# Substitutions in an antibody Fv against a methyltransferase DNA-binding domain protein

The target was the methylated-DNA-[protein]-cysteine S-methyltransferase DNA binding domain-containing protein from Pezizomycotina.

Target sequence: MPRTDEAEWWFNAVYEAVREIPPGCVTSYGHIALLLGYPKRPRQVGVCLKHLPAEEGEDFFHSGNVPWQRVVNSKGMVSHRGPGSAERQAEALRAEGVEVQSDSMGEFYVDVARYGWFPDRLPSEVLEEDAEEEEEV

Starting Fv, numbered sequentially along each chain: VH: QVQLVQSGAEVKKPGASVKVSCKAFGYLSLVDTFHWVRQAPGQGLEWVGWIVFYYDVQRYAQKFQGRVTMTRDTSISTAYMELSRLRSDDTAVYYCARADYDEDSLDVSWGQGTMVTVSS VL: DIQMTQSPSSVSASVGDRVTIACQASQYIDDALNWYQQRPGKAPQLLIYAADKLASGVPSRFSGSGSGTDFTLTINSLQPEDFATYYCQQDDSEEDTFGGGTKLEIK

Folding the sequences together gives this model.
């Protein structure tokens, strides 16, 4: 079977998971991968965000409806996804009230202890489980 | 710079169980994954399963499903693998390995291995 | 699950030689392929991850290539310390799978 269907599923799953990150919070690539059941795939989460289409196209998921800015690495560092992307991410996070620090090397950091969001299940999965329990009872 | 120290060698009879420990020294991230890999004498590496250290998430190789349980104690930074209903072909060195998967890196640390001998 | 086939099972070569080791996955795994080195009596060590990325501290004479189902580990200018067994391992699926190993002997 071609991998195209599995790749499309993965892209959509990542974008939907990222949409569940609350405003004013960040999480890590690794934690998104964990929530999706593939803790070995933080690199593949990064690929999805690197290829997130601009809003101006016709894609269902795009930079205007997926909060790509809310994903940082495990140390709170903003990734370089393309030319100028780290600065745009820092700006987008600051617009949400998230403090973004920079060092003398020009790298951007977020305090994960303060702004981190690390649930053990996606909120949508918790709501779905609760609805199923009510239906069974 | 994470170091892993495993429990000592075990000799067991067929039908018994063994529980191997793997204590971590150093920082563990929230998504660190501990793998168990075994190697029978003169043979290649065989993956047994993994556990995400800080979360209740595990996966076992189909071959071991129903016989293996992976657990951890976060208060002492220790992962465990228990294998039940032992057979002579379970004789192997059992390794733990800690994998730190990140967006642009992979760091893997290995324990020294634990010899488990199953004989009548 | 995904089967990993390594070839050759063993190889003898001289110091300074170039050696290649092949690994084939039974299904598409993109670039989710790692290479490990295991010296006799020691735990394995990571050499290559994501098909072609060097692990920290690994000499540049090691390189990896390939994607999809066919992968290659190359050792340029073989050194005496490269005597070891080499394993490929996929980490695309929820179950990890190792290849059968390739034993490299120095003539």
């Amino acid at each position: 079977m071609p991998r195209t269907d599995e790749a499309e599923w993965w892209f959509n799953a990542v974008y939907e998971a990222v949409r569940e990150i609350p405003p004013g919070c960040v999480t890590s690539y690794g934690h998104i991968a964990l929530l999706l059941g593939y803790p070995k795939r933080p690199r593949q989460v990064g690929v999805c965000l690197k290829h997130l289409p601009a809003e101006e196209g016709e894609d269902f998921f795009h930079s205007g409806n997926v909060p790509w800015q809310r994903v940082v690495n495990s140390k709170g560092m903003v990734s370089h996804r393309g030319p100028g992307s780290a600065e745009r991410q820092a700006e987008a996070l600051r617009a949400e009230g998230v403090e973004v620090q920079s060092d003398s090397m020009g790298e951007f950091y977020v305090d994960v202890a303060r702004y981190g969001w690390f649930p053990d299940r996606l909120p949508s999965e918790v709501l779905e489980e609760d609805a199923e329990e009510e239906e069974e009872v | 710079q994470v170091q892993l120290v495993q429990s000592g060698a075990e000799v067991k009879k067929p039908g018994a169980s063994v529980k191997v420990s793997c204590k971590a020294f150093g920082y563990l991230s929230l998504v660190d994954t501990f793998h168990w890999v075994r190697q029978a004498p003169g043979q290649g590496l065989e993956w047994v399963g993994w556990i995400v250290f800080y979360y209740d998430v595990q996966r076992y190789a189909q071959k071991f499903q129903g016989r293996v349980t992976m657990t951890r104690d976060t208060s002492i930074s220790t992962a465990y693998m228990e294998l039940s209903r032992l057979r002579s072909d379970d004789t192997a060195v059992y390794y733990c390995a800690r994998a730190d998967y990140d967006e642009d890196s992979l760091d893997v640390s290995w324990g020294q291995g634990t010899m488990v001998t199953v004989s009548s | 699950d995904i089967q990993m086939t390594q070839s050759p099972s063993s190889v003898s070569a001289s110091v300074g030689d170039r050696v290649t080791i092949a690994c084939q996955a039974s299904q598409y795994i993109d670039d989710a392929l790692n290479w490990y080195q295991q010296r006799p009596g020691k735990a394995p060590q990571l050499l290559i991850y994501a098909a072609d990325k060097l692990a920290s501290g690994v000499p540049s004479r090691f390189s990896g290539s390939g994607s999809g189902t066919d992968f290659t580990l190359t050792i340029n200018s073989l050194q005496p310390e490269d005597f070891a067994t080499y394993y490929c391992q996929q980490d695309d699926s929820e179950e990890d799978t190792f290849g059968g190993g390739t034993k490299l002997e120095i003539k």

All structures and outcomes were computed predictions, and none was measured in a laboratory.

## The CDR-L3 and CDR-H3 loops

The first mutant, light-chain D92Y, replaced an aspartate that held target R41 through a salt bridge and a backbone hydrogen bond. It was predicted to boost binding over the starting design and became the running best. The tyrosine kept the backbone bond, which needs no particular side chain, but gave up the salt bridge. That charge pair was apparently dispensable, although the contacts did not explain the gain.

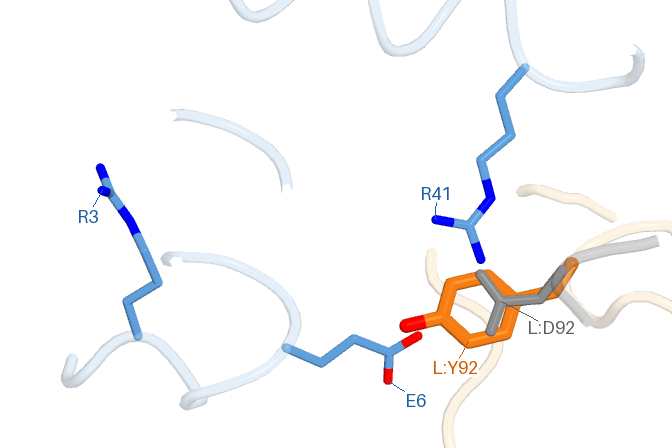
Light-chain D92Y is shown with target R3, E6 and R41, with the old side chain in gray, the new one in orange and target residues in blue. The close-ups each come from a single predicted structure, whose polar contacts are dashed; the text goes by what most predictions agree on, which may be fewer bonds.

Heavy-chain D102M removed an aspartate that hydrogen-bonded to target S74, including its backbone. The substitution was predicted to be harmless but no help, and the running best stood. Methionine only grazed target P42 and R43. Elsewhere, light-chain Y92 met target E6, and heavy-chain V31 lost touch with target H31. Either the bonds to S74 contributed little or other changes offset their loss.

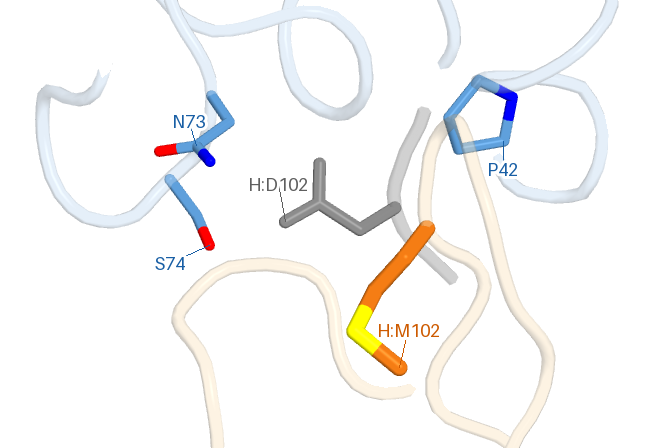
Heavy-chain D102M is shown with target P42, N73 and S74.

## CDR-H2 at target L34 and P39

Heavy-chain V52K put a lysine in place of a valine that rested against target L34 and P39. This was predicted to destabilize the complex severely, and the mutant was dropped. It could not be placed reliably on the target, so its contacts were unknown. A long, charged side chain probably suited this nonpolar patch poorly.

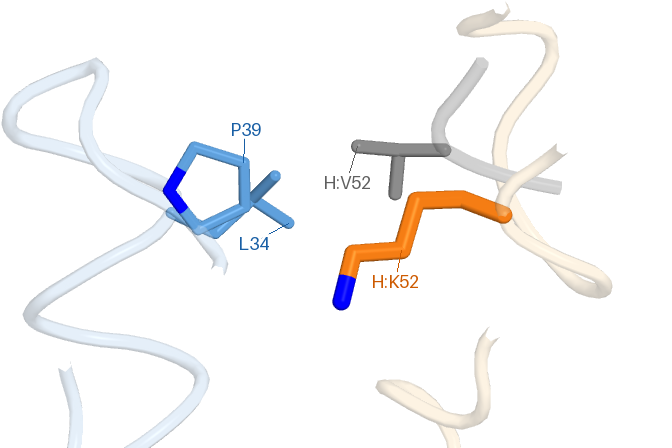
Heavy-chain V52K is shown with target L34 and P39.

Heavy-chain V52M exchanged the same valine, beside target L34 and P39, for methionine. It was predicted to diminish binding relative to the running best, though less than lysine had, and valine was retained. Methionine still reached both target residues, and heavy-chain D102 gained contact with target N73. Nonpolar character alone therefore seemed insufficient, and size or shape probably mattered too.

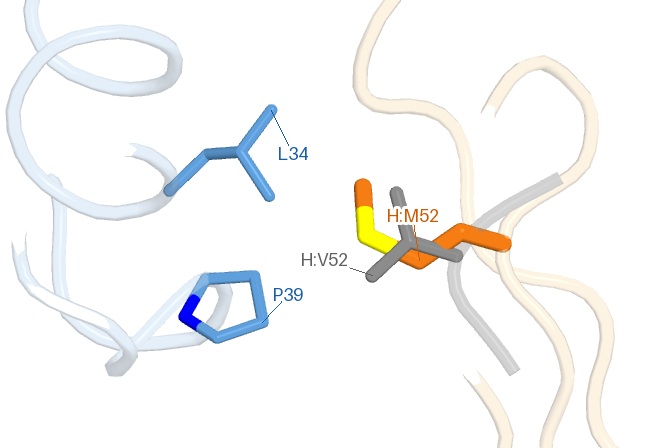
Heavy-chain V52M is shown with target L34 and P39.

## The light chain at target K40 and R43

In CDR-L3, light-chain D96P replaced the aspartate that formed a salt bridge with target K40. The substitution was predicted to be very harmful and was not kept. Proline made only marginal contact with the lysine. Loss of the charge pair was a likely cause, but proline also restricts the backbone and may have distorted the loop.

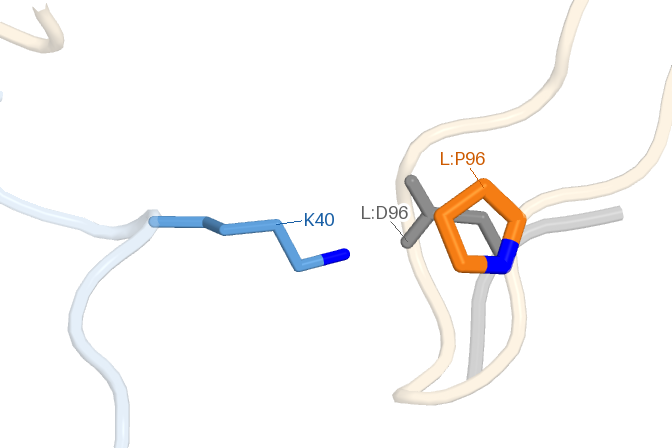
Light-chain D96P is shown with target K40.

Light-chain D31Y placed a tyrosine in CDR-L1, where the aspartate had formed a salt bridge with R43 on a target helix. Binding was predicted to diminish sharply, so the aspartate stayed. The tyrosine scarcely reached R43, and light-chain A50 lost its own contact with that arginine. The carboxylate may have both balanced the arginine's charge and positioned it against A50. The exchange that had been favored at light-chain position 92 thus did not transfer to this salt bridge.

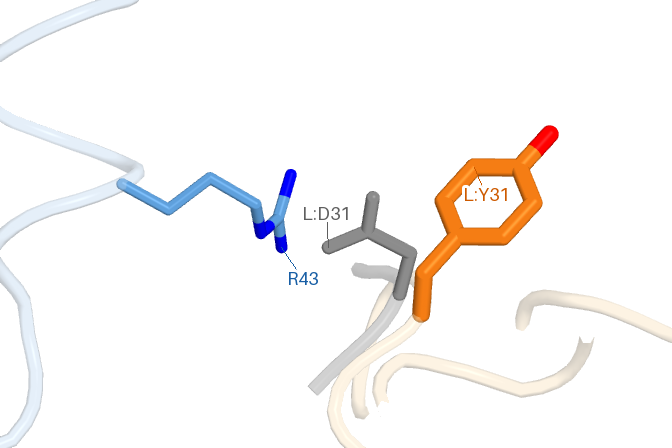
Light-chain D31Y is shown with target R43.

## CDR-H2 and the light-chain loops

Heavy-chain Y55L altered a tyrosine that lay against target H31, L34 and D120 and hydrogen-bonded to the backbone of target F118. The mutant was predicted to destabilize the complex greatly and was set aside. No dependable bound arrangement emerged. Leucine has neither the broad ring nor the hydroxyl, and presumably could not span the target helix and loop as tyrosine had.

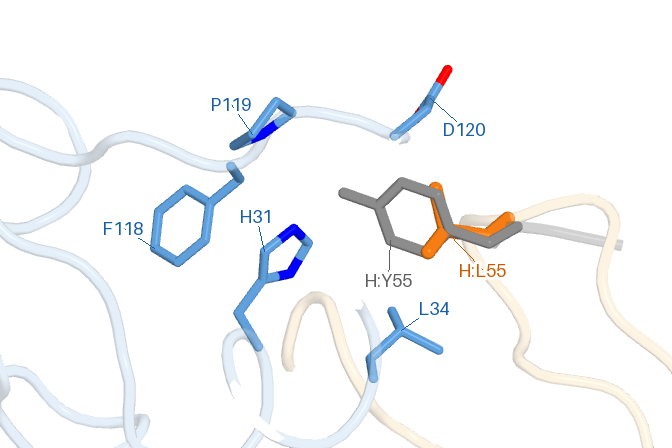
Heavy-chain Y55L is shown with target H31, L34, F118, P119 and D120.

Heavy-chain V52I added a single methylene group to the valine touching target L34 and P39. It was predicted to be highly harmful, leaving the running best unchanged. The binding geometry was too uncertain to interpret. Lysine, methionine and isoleucine are all larger than valine, which suggested a tight space. Flexible, uncharged methionine may have adapted to it better than either β-branched isoleucine or charged lysine.

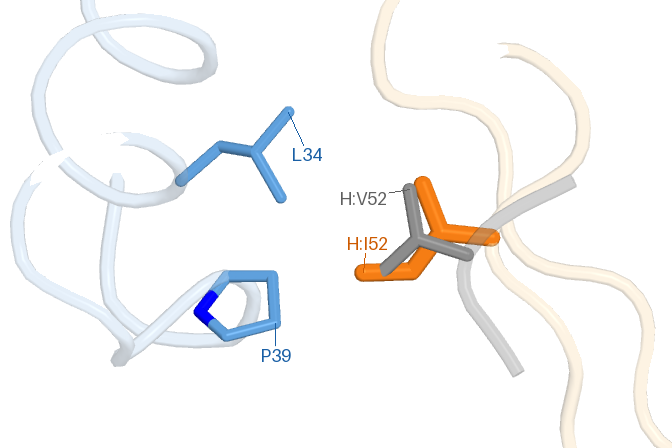
Heavy-chain V52I is shown with target L34 and P39.

Light-chain E94A shortened a glutamate that only brushed target K40 in the running best. Predicted binding was essentially unchanged, and the substitution was not carried forward. Alanine was just as peripheral to K40, while light-chain Y92 gained contact with target E6 and heavy-chain D102 lost its bond to the backbone of target S74. An acid merely near the lysine appeared to add little.

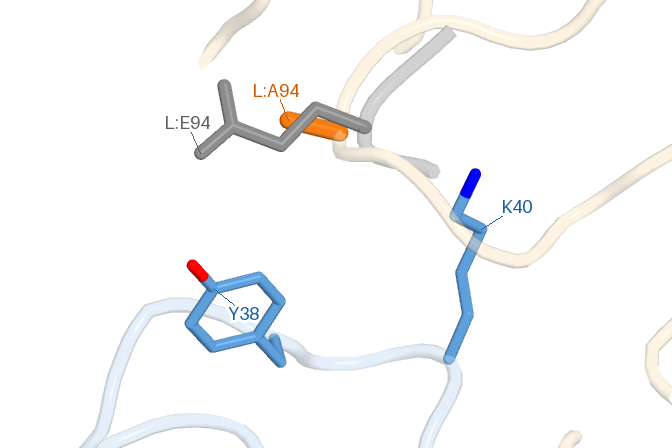
Light-chain E94A is shown with target Y38 and K40.

Heavy-chain Y55T introduced threonine at the tyrosine that linked target H31 and L34 with F118 and D120. This was predicted to diminish binding, and tyrosine was retained. Threonine made only a glancing contact with target L34, while heavy-chain D102 picked up target N73. Both substitutions at position 55 pointed to a need for tyrosine's reach, although the contacts did not show why threonine cost less than leucine.

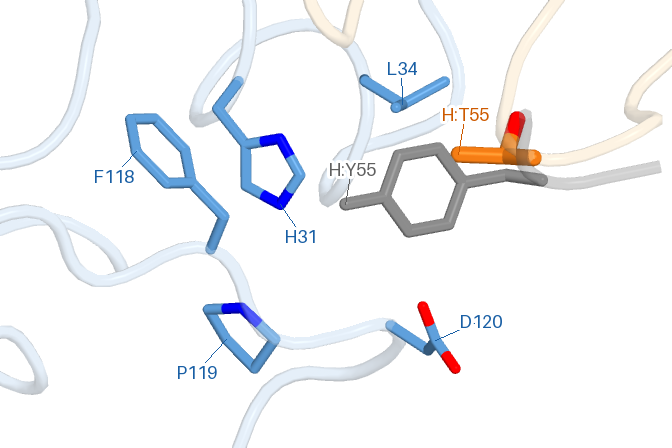
Heavy-chain Y55T is shown with target H31, L34, F118, P119 and D120.

Light-chain A32Q lengthened a CDR-L1 alanine that had minimal contact with target R43. It was predicted neither to stabilize nor to destabilize the complex, so the running best remained. The glutamine formed a hydrogen bond with target Q44. Such a bond may only have repaid the cost of removing water from polar groups and immobilizing a flexible side chain.

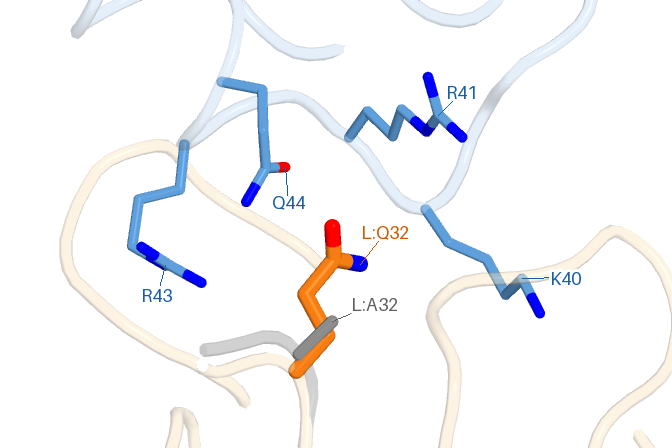
Light-chain A32Q is shown with target K40, R41, R43 and Q44.

## The CDR-H3 and CDR-H1 loops

Heavy-chain Y101W enlarged the CDR-H3 aromatic residue that leaned on target K40 and P42. The substitution was predicted to diminish binding drastically and was discarded. The mutant had no trustworthy placement on the target. The bulkier indole may not have fitted where the tyrosine ring had, or the lost hydroxyl may have mattered.

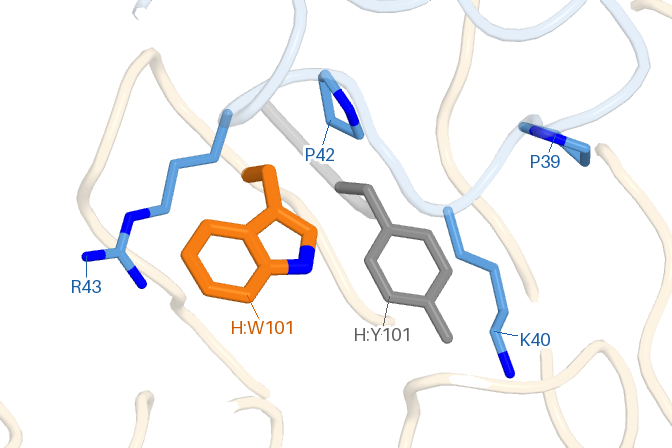
Heavy-chain Y101W is shown with target P39, K40, P42 and R43.

In CDR-H1, heavy-chain S29F replaced a serine that had no consistent contact with the target. Phenylalanine was predicted to stabilize the complex, and it joined light-chain Y92 in the running best. Its ring settled against target S74 and K75. The larger side chain probably closed a gap and buried more of this loop, where even a lysine offers nonpolar surface along its carbon chain.

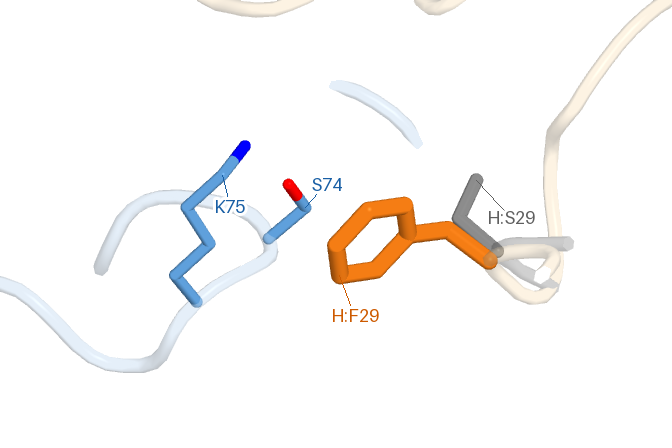
Heavy-chain S29F is shown with target S74 and K75.

Heavy-chain D100H changed a CDR-H3 aspartate that only skimmed target S74 and K75. Against the running best, which now carried heavy-chain F29, it was predicted to be helpful and was kept. Histidine formed a hydrogen bond with target S74. Its imidazole extends farther than aspartate and can donate or accept a hydrogen bond, which may have suited the serine. Removing a charge with no salt-bridge partner on the target could also have contributed.

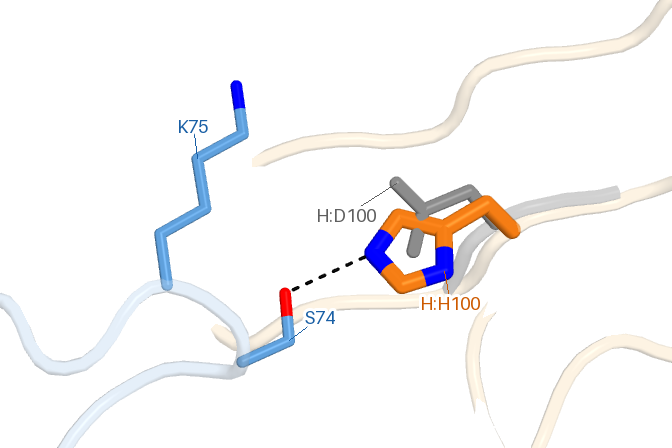
Heavy-chain D100H is shown with target S74 and K75.

## The interface as a whole

The best design overall combined light-chain D92Y with heavy-chain S29F/D100H, which together were predicted to boost binding greatly over the starting Fv. Its interface was modelled with confidence. In that model, light-chain Y92 also hydrogen-bonded to target E6, a possible reason for the preference for tyrosine.

Final design: VH: QVQLVQSGAEVKKPGASVKVSCKAFGYLFLVDTFHWVRQAPGQGLEWVGWIVFYYDVQRYAQKFQGRVTMTRDTSISTAYMELSRLRSDDTAVYYCARAHYDEDSLDVSWGQGTMVTVSS VL: DIQMTQSPSSVSASVGDRVTIACQASQYIDDALNWYQQRPGKAPQLLIYAADKLASGVPSRFSGSGSGTDFTLTINSLQPEDFATYYCQQDYSEEDTFGGGTKLEIK

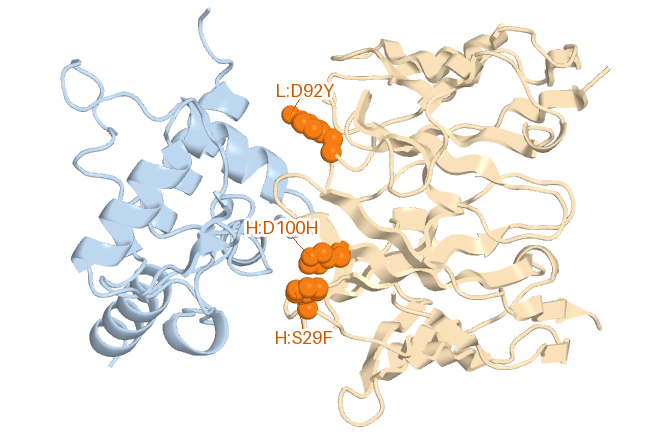
The whole final complex is shown with the target in pale blue, the binder in pale orange and the side chains that differ from the start as orange spheres.

For this target, the predictions favored aspartates at light-chain positions 31 and 96, paired with target R43 and K40 respectively. On the heavy chain, they favored a compact valine at 52 beside target P39, a tyrosine at 55 across target H31, L34 and D120, and a tyrosine at 101 against target K40 and P42. These positions appeared to carry the interface. Predicted binding was stronger still with heavy-chain F29 and H100 at the target's S74–K75 loop, and with light-chain Y92 near target E6 and R41.

Heavy-chain position 102 and light-chain positions 32 and 94 each tolerated the one substitution tried, without benefit. The predictions argued against larger residues at heavy-chain 52, smaller nonaromatic ones at heavy-chain 55 and tryptophan at heavy-chain 101, and against trading the light-chain salt bridges for tyrosine at 31 or proline at 96.